# Stepwise design of a nanobody against a bacterial PhnA N-terminal domain protein

The target is a bacterial protein containing the PhnA N-terminal proteobacterial domain.

Target sequence: MAKGREKHQARLDAIGLLGKDLARRADKKCELCEGKGDLRPYDTAPDEEPSLDTIALFCADCRARLDGRDDPPETLRFLEIAIWNEHPPVQSSARTLIRRVDAPWARAALDML

Starting nanobody, numbered sequentially along the chain: QVQLVESGGGLVQAGASLRLSCAASGSLVGSINSIFGWYRQAPGKQRELVAAISGGTDNTNYADSVKGRFTISRDRAKNMVYLQMNSLKPEDTAVYYCNFKVLIGRYIKSSWGQGTQVTVSS

Predicted complex (target, then binder):
């Protein structure tokens, strides 16, 4: 529907207005893994107003991981730290990812929560 | 490199209090994408997390066995991390280790202290 498309574009525009604040918070790095490749805002709470409490800056790899790409557990050790991140969209994303990891280190990290 | 030095361990009676200190030094100690932890290891047991504090917000978490009795805290100006241990039990007897984990690029660098002995007699 045309109304749904306009609502989607308005949301993208609102997210775009956060860009400078997101880059500053993230220190121009992926907020999950500190990688620098193709950083883009990621919408972790589509049912809420876009804000620094719902939007995070993630690299292409971390966006792909959240979208279902199955990466080797040994490449995901950064999640041990990220599950403690102070920013809700980063913390929730990290916790989502680590629960998918079948490895002793991930189970140990989850036991600490 | 991050160096960690624990102090404050000792022999105490059940019900007593102790405060452990961890002096942290090194260029990465101030990183927001980091975590300090206190771990403990009793003879014949695996090392277990006791308490943790995030580098960014000072958010804390505790093992169930110590909730309400232990408090982790941080003095950022002095680069100190503390574990206040109240209502100590013989079961708390262990070597206590300070740990620092920091995210560097895509992997974690982990640093450990030498450990400090805590013995709680009945």
């Amino acid at each position: 529907m045309a109304k749904g498309r306009e609502k989607h574009q308005a949301r993208l525009d609102a997210i775009g207005l956060l860009g400078k604040d997101l880059a500053r918070r993230a220190d121009k790095k992926c907020e999950l893994c500190e990688g620098k490749g193709d950083l883009r805002p990621y919408d972790t709470a589509p049912d809420e107003e876009p804000s620094l409490d719902t939007i995070a800056l993630f690299c292409a790899d971390c966006r792909a991981r959240l979208d279902g790409r199955d990466d080797p557990p040994e490449t995901l050790r950064f999640l041990e730290i990220a599950i403690w991140n102070e920013h809700p969209p980063v913390q929730s994303s990290a916790r989502t990812l680590i629960r998918r990891v079948d490895a002793p280190w991930a189970r140990a990290a989850l036991d600490m929560l | 490199q991050v160096q960690l030095v624990e102090s404050g361990g000792g022999l105490v009676q059940a019900g007593a209090s102790l405060r452990l200190s961890c002096a942290a030094s090194g260029s990465l100690v101030g990183s927001i994408n980091s975590i300090f932890g206190w771990y403990r290891q009793a003879p014949g047991k695996q090392r277990e997390l006791v308490a943790a504090i995030s580098g960014g917000t000072d958010n804390t978490n505790y093992a169930d066995s110590v909730k309400g009795r232990f408090t982790i805290s941080r003095d950022r100006a002095k680069n100190m991390v503390y574990l206040q241990m109240n209502s100590l039990k013989p079961e708390d007897t262990a070597v206590y280790y300070c740990n620092f984990k920091v995210l560097i690029g895509r992997y974690i660098k982990s640093s450990w202290g030498q450990g400090t002995q805590v013995t709680v007699s009945s």

All structures and effects on binding described here are computed predictions rather than measurements.

## 1. Round one: A52R

A52R replaces a small CDR2 side chain with a long, positive one. The starting design has no reliable docking position, so Ala52 has no assignable contacts. The predicted effect on target engagement is a reduction, and the starting design remains the current lead. The variant cannot be placed reliably either, which leaves the cause unknown.

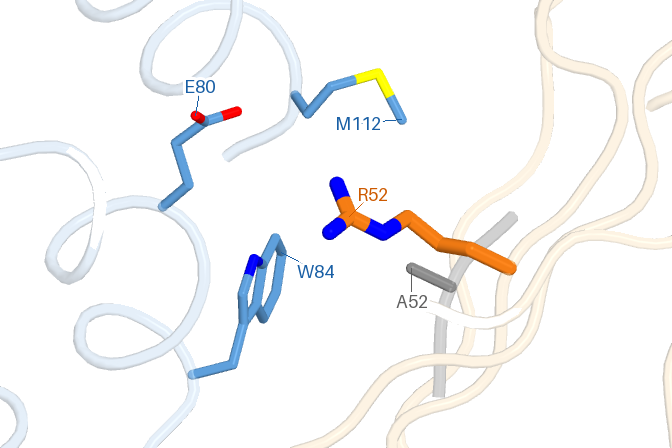
A52R beside target Glu80, Trp84 and Met112, with the old side chain in gray, the new one in orange and target residues in blue. Each close-up shows one of several predicted models, with close polar atoms joined by dashes; the description keeps to bonds found in a majority of the models.

## 2. Round two: I108V

I108V removes one carbon from Ile108 in CDR3, whose contacts are likewise undefined. Introducing it is predicted to raise binding, and the variant becomes the current lead. The nanobody now adopts a credible pose, with Val108 against Ile81 of a target helix. The shorter hydrophobic side chain may let the loop settle there, although there is no earlier pose for comparison.

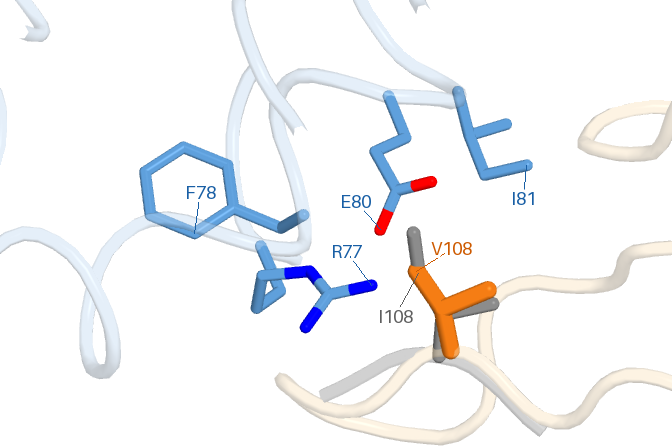
I108V with target Arg77, Phe78, Glu80 and Ile81.

## 3. Round three: I32R

In CDR1, Ile32 only grazes Glu86 in a target loop. I32R, applied to this binder, yields a much tighter predicted complex and is carried forward. Arg32 lies against Glu86 and forms a salt bridge with it. The likely reason is charge complementarity: isoleucine offers a carboxylate nothing, whereas arginine supplies reach, positive charge and hydrogen-bond donors.

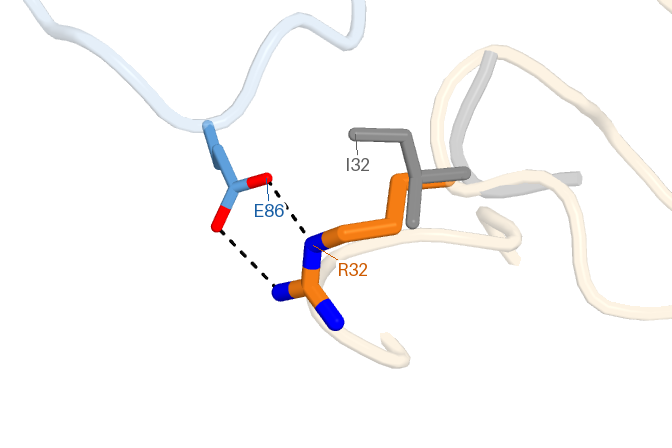
I32R with target Glu86.

## 4. Round four: T57F, N59K and V102G

This round combines T57F and N59K in CDR2 with V102G in CDR3. Thr57 rests on target Glu86, while Asn59 and Val102 lightly touch target Trp84 and Ile81, respectively. The combination is expected to weaken binding and is dropped.

Phe57 keeps only marginal contact with Glu86, and Gly102 stays at the edge of Ile81. Lys59 leans on Trp84 but brings its charge near target Arg95. Repulsion, poorer packing or a more flexible CDR3 could each contribute, and their effects cannot be separated.

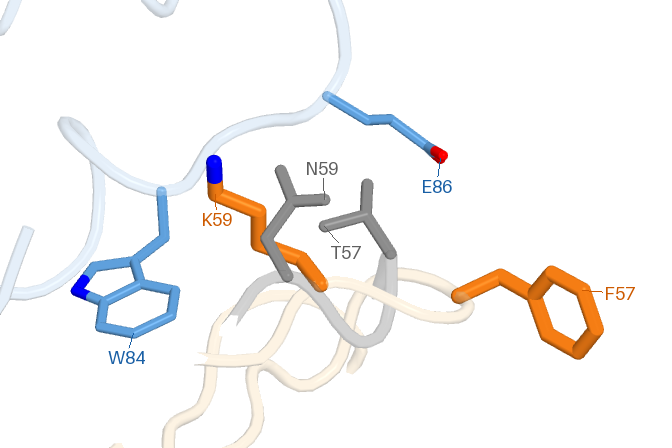
N59K and T57F with target Trp84 and Glu86.

## 5. Round five: I35L

I35L moves the branch point of a CDR1 side chain that contacts target Ile81 and Trp84. Predicted binding stays about where it is, and the current lead keeps Ile35. Leu35 holds Trp84 but loses Ile81, which suggests that hydrophobic contact with the tryptophan can suffice at this position.

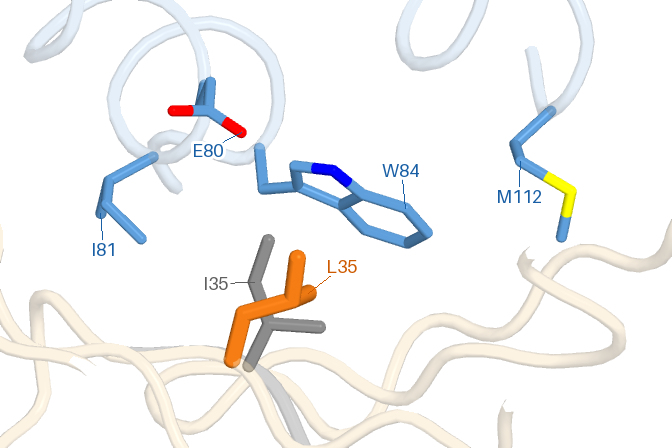
I35L with target Glu80, Ile81, Trp84 and Met112.

## 6. Round six: S54D

S54D puts a negative charge on CDR2 where Ser54 sits against target Trp84. Against the current lead, the variant is predicted to be far weaker, and it is discarded. Asp54 still contacts Trp84, but Leu103 in CDR3 loses its hold on target Ile81. A carboxylate is probably costly to strip of water beside the indole ring, and the distant loss suggests that the nanobody shifts to accommodate it.

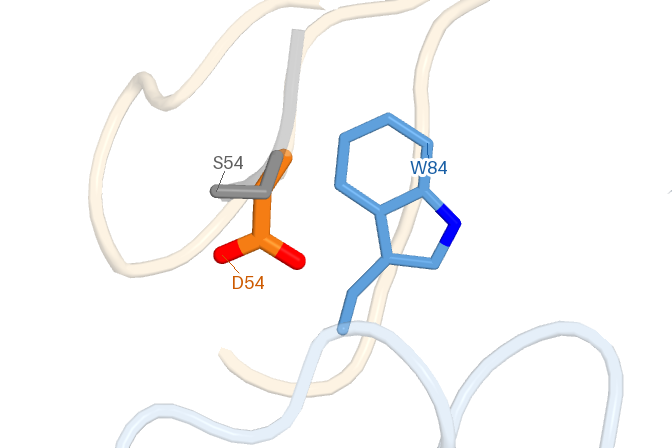
S54D with target Trp84.

## 7. Round seven: G105N

G105N adds a polar side chain to CDR3, where Gly105 makes a backbone hydrogen bond to target Glu34. Modelled target engagement improves, and this design becomes the current lead. Asn105 no longer shows that bond and only brushes target Cys33, Glu34 and Gly35, so the contacts do not explain the gain. One possibility is that replacing glycine restricts the loop in a useful way.

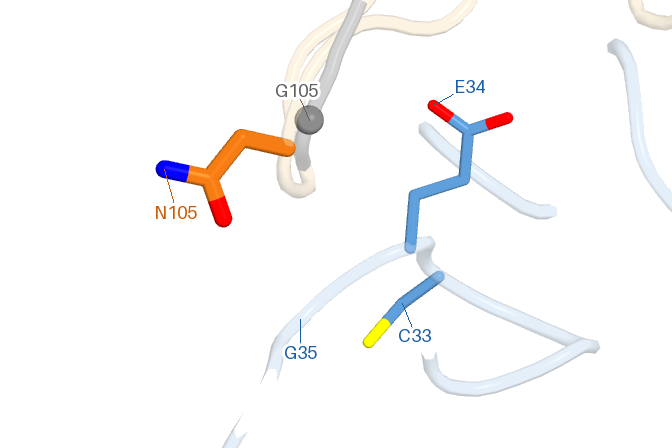
G105N with target Cys33, Glu34 and Gly35.

## 8. Round eight: R106K

Arg106 in CDR3 lies against target Cys33 and Gly35 and forms a main-chain hydrogen bond with the backbone of Cys33. Introducing R106K should leave predicted binding intact, and the current lead is unchanged. Lys106 preserves all these contacts, and binder Asn33 gains a hydrogen bond to target Asn85. The tolerance is plausible because the backbone bond needs no guanidinium group and both side chains offer a long aliphatic stem.

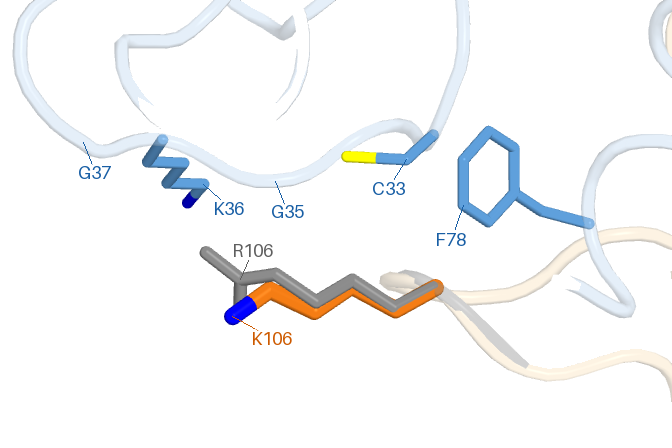
R106K with target Cys33, Gly35, Lys36, Gly37 and Phe78.

## 9. Round nine: I35V

I35V shortens the CDR1 residue that touches target Ile81 and Trp84. It yields a binder roughly equivalent to the current lead in the prediction, and it is not adopted. Val35 reaches both partners, so the extra carbon of isoleucine appears dispensable.

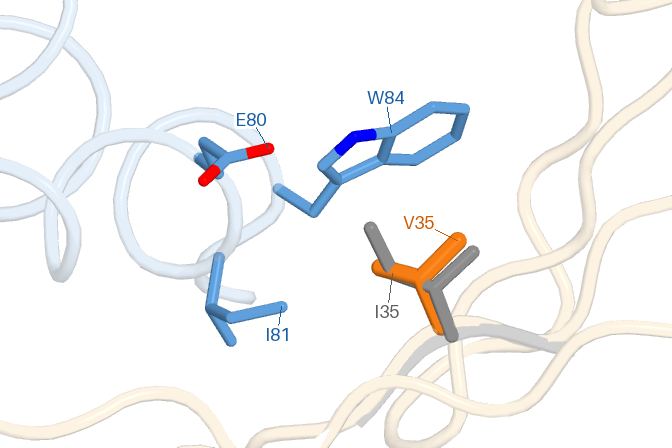
I35V with target Glu80, Ile81 and Trp84.

## 10. Round ten: S31R, T57D and N59A

S31R in CDR1 is combined with T57D and N59A in CDR2. Ser31 has no stable partner, Thr57 rests on target Glu86, and Asn59 grazes target Trp84. Together the replacements are expected to improve binding, and all three enter the current lead.

Arg31 just reaches target Glu34, Asp57 stays against Glu86, and Ala59 remains marginal to Trp84. Binder Asn33 gains a hydrogen bond to target Asn85, although that bond brings no clear benefit in round eight. Arg31 may add attraction to the acidic target loop, whereas an aspartate beside Glu86 has no obvious chemical advantage. No single replacement can be credited.

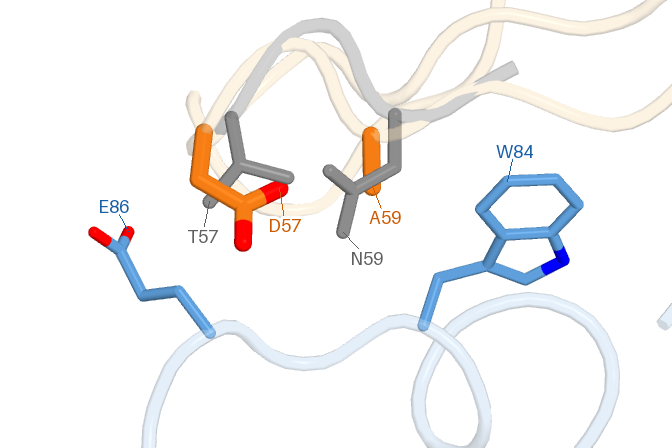
T57D and N59A with target Trp84 and Glu86.

## 11. Round eleven: I35Y, L103Y and N105I

I35Y and L103Y introduce aromatic rings, and N105I makes a polar position hydrophobic. Ile35 contacts target Ile81 and Trp84. Leu103 spans target Cys33, Glu34, Phe78 and Ile81, while Asn105 skims the target loop from Cys33 to Gly35. Predicted binding goes down sharply, and the current lead stands.

The variant no longer docks reliably. Two tyrosines may overfill the space around Ile81, but there is no dependable structure to confirm this, and Ile105 could share responsibility.

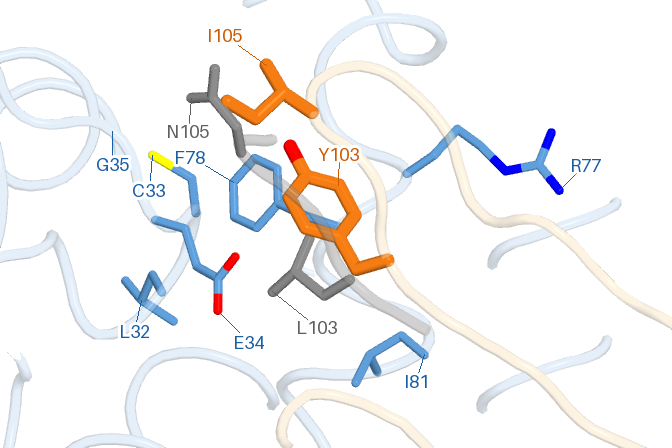
L103Y and N105I with target Leu32 to Gly35, Arg77, Phe78 and Ile81.

## 12. Round twelve: I35V

I35V is now applied to the lead from round ten, where Ile35 still meets target Ile81 and Trp84. The two designs are about equivalent in predicted binding, so isoleucine stays. Valine again keeps both contacts, suggesting that the position's tolerance survives the intervening changes.

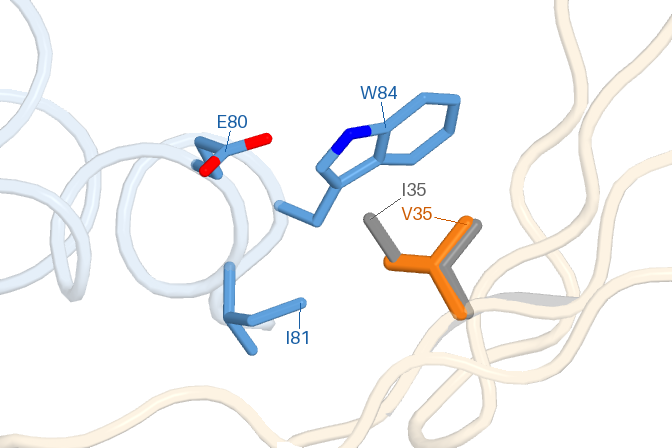
I35V with target Glu80, Ile81 and Trp84.

## 13. Round thirteen: I35V, F36W and R106K

Here I35V and R106K are joined by F36W in CDR1. Ile35 touches target Ile81 and Trp84, Arg106 holds target Cys33 and Gly35, and Phe36 has no consistent partner. Computed target engagement is comparable to that of the current lead, which is retained.

Val35 and Lys106 reproduce the old contacts, and Trp36 also stays out of the interface. Binder Asn105 gains a backbone hydrogen bond to target Glu34, binder Asn33 loses its bond to target Asn85, and binder Arg31 approaches the like-charged target Lys29. These shifts are presumably minor or offset one another.

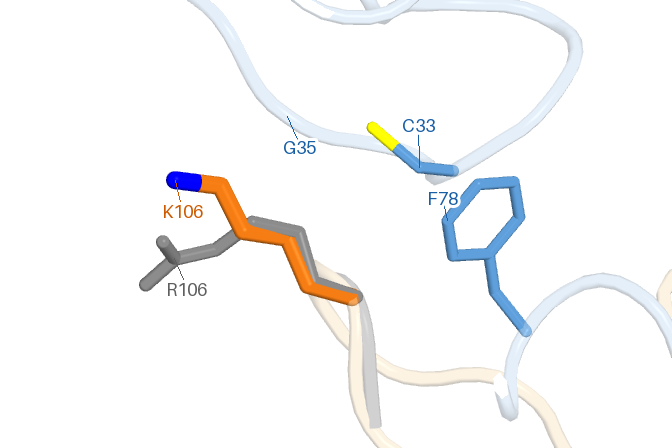
R106K with target Cys33, Gly35 and Phe78.

## 14. Round fourteen: L103T, I104L and R106F

L103T, I104L and R106F all alter CDR3. Leu103 bridges target Cys33, Glu34, Phe78 and Ile81, Ile104 grazes Glu34, and Arg106 contacts target Cys33 and Gly35. Introducing the three is predicted to lower binding greatly, and they are set aside.

Thr103 retains only Glu34, and Leu104 has no lasting contact. Phe106 still covers Cys33 and Gly35 but lacks the backbone hydrogen bond. New contacts from binder Lys101 to target Ile81 and from binder Val108 to target Arg77 do not compensate. The loop has probably lost its hydrophobic anchor and its alignment, although the individual costs are unknown.

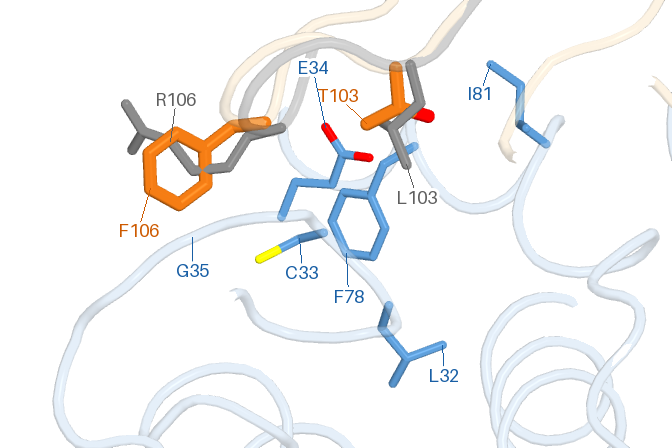
L103T and R106F with target Leu32 to Gly35, Phe78 and Ile81.

## 15. Round fifteen: R31K, N61I and V108W

R31K, N61I and V108W change one residue in each CDR. Arg31 brushes target Glu34, and Val108 rests on target Ile81. Asn61 lies against Met112 and Leu113 at the target's C-terminus and hydrogen-bonds to their backbone. The combination yields a much looser binder in the prediction and is not kept.

Several contacts nevertheless appear. Lys31 forms a salt bridge with Glu34, and binder Asn105 makes a backbone hydrogen bond to the same residue. Trp108 spreads across target Arg77, Glu80 and Ile81 and hydrogen-bonds to Glu80. Ile61 touches target Trp84 and Met112, but its side chain cannot make the bonds that asparagine does. Their loss, or strain from the bulky tryptophan, may outweigh the additions.

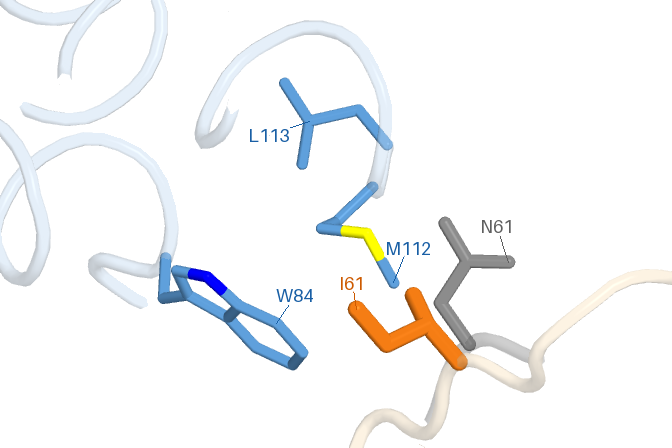
N61I with target Trp84, Met112 and Leu113.

## 16. Round sixteen: D58G

D58G removes a CDR2 side chain that has no steady partner on the target. It is expected to leave binding essentially as is, and the current lead keeps Asp58. Gly58 makes no stable contact either, consistent with a position outside the interface. The hydrogen bond from binder Asn33 to target Asn85 disappears, again with little apparent consequence.

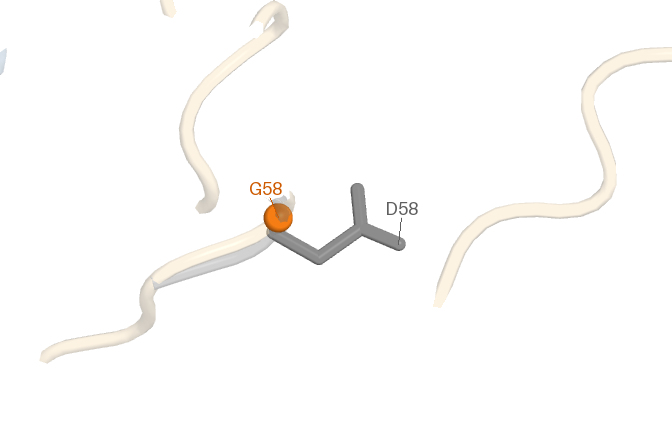
D58G, with no target residue near enough to be drawn.

## 17. Round seventeen: R106K

R106K is tested alone on the current lead, in which Arg106 contacts target Cys33 and Gly35 and bonds to the Cys33 backbone. Predicted binding stays put, and arginine is retained. Lysine once more preserves these interactions, supporting the inference that either long, basic side chain serves.

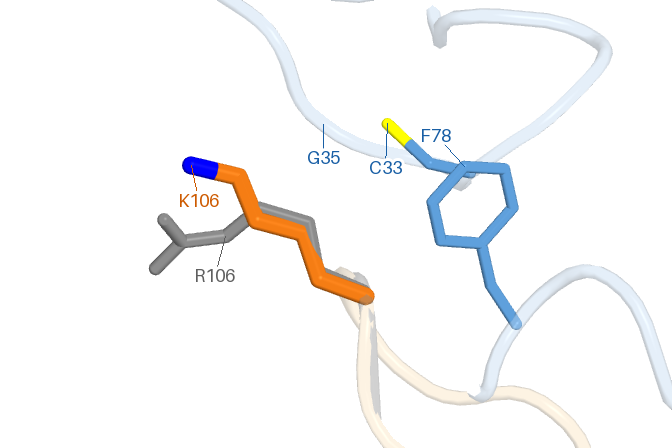
R106K with target Cys33, Gly35 and Phe78.

## The resulting design and the target's preferences

The best design is that of round ten, carrying S31R, I32R, T57D, N59A, G105N and I108V. It has a confidently modelled interface and is predicted to bind far better than the starting nanobody.

Final sequence: QVQLVESGGGLVQAGASLRLSCAASGSLVGRRNSIFGWYRQAPGKQRELVAAISGGDDATNYADSVKGRFTISRDRAKNMVYLQMNSLKPEDTAVYYCNFKVLINRYVKSSWGQGTQVTVSS

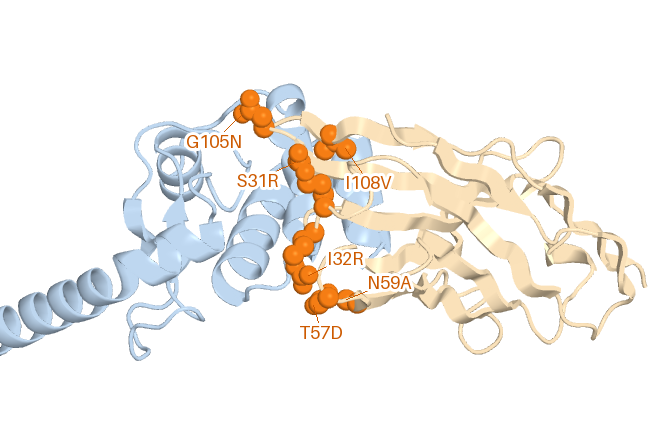
The whole final complex, with the target in pale blue, the binder in pale orange and side chains that differ from the start as orange spheres.

The predictions favor compact, uncharged side chains against the target's helical patch of Phe78, Ile81 and Trp84. Binder Leu103 links that patch to the target loop at Cys33 and Glu34, and valine is preferred to isoleucine at binder position 108. Position 35 accepts isoleucine, leucine or valine, while binder Ala52 and Ser54 sit against Trp84.

Around this core, the predictions favor specific polar partners. The clearest is binder Arg32 opposite target Glu86. Arginine or lysine at position 106 maintains the backbone bond to target Cys33, and asparagine is preferred to glycine at 105. Binder Asn61 bonds to the target's C-terminal backbone, with framework Leu49 resting on target Met112. Binder Asn33 bonds to target Glu34 and Asn85, though the latter bond seems dispensable.

The predictions argue against aspartate at position 54 and, less securely, arginine at 52. Evidence from combined replacements also cautions against large aromatics at 35, 103, 106 and 108, a small polar residue at 103, lysine at 59 near target Arg95, and loss of the amide at 61. Additional contacts are not favored when they come at the cost of these established ones.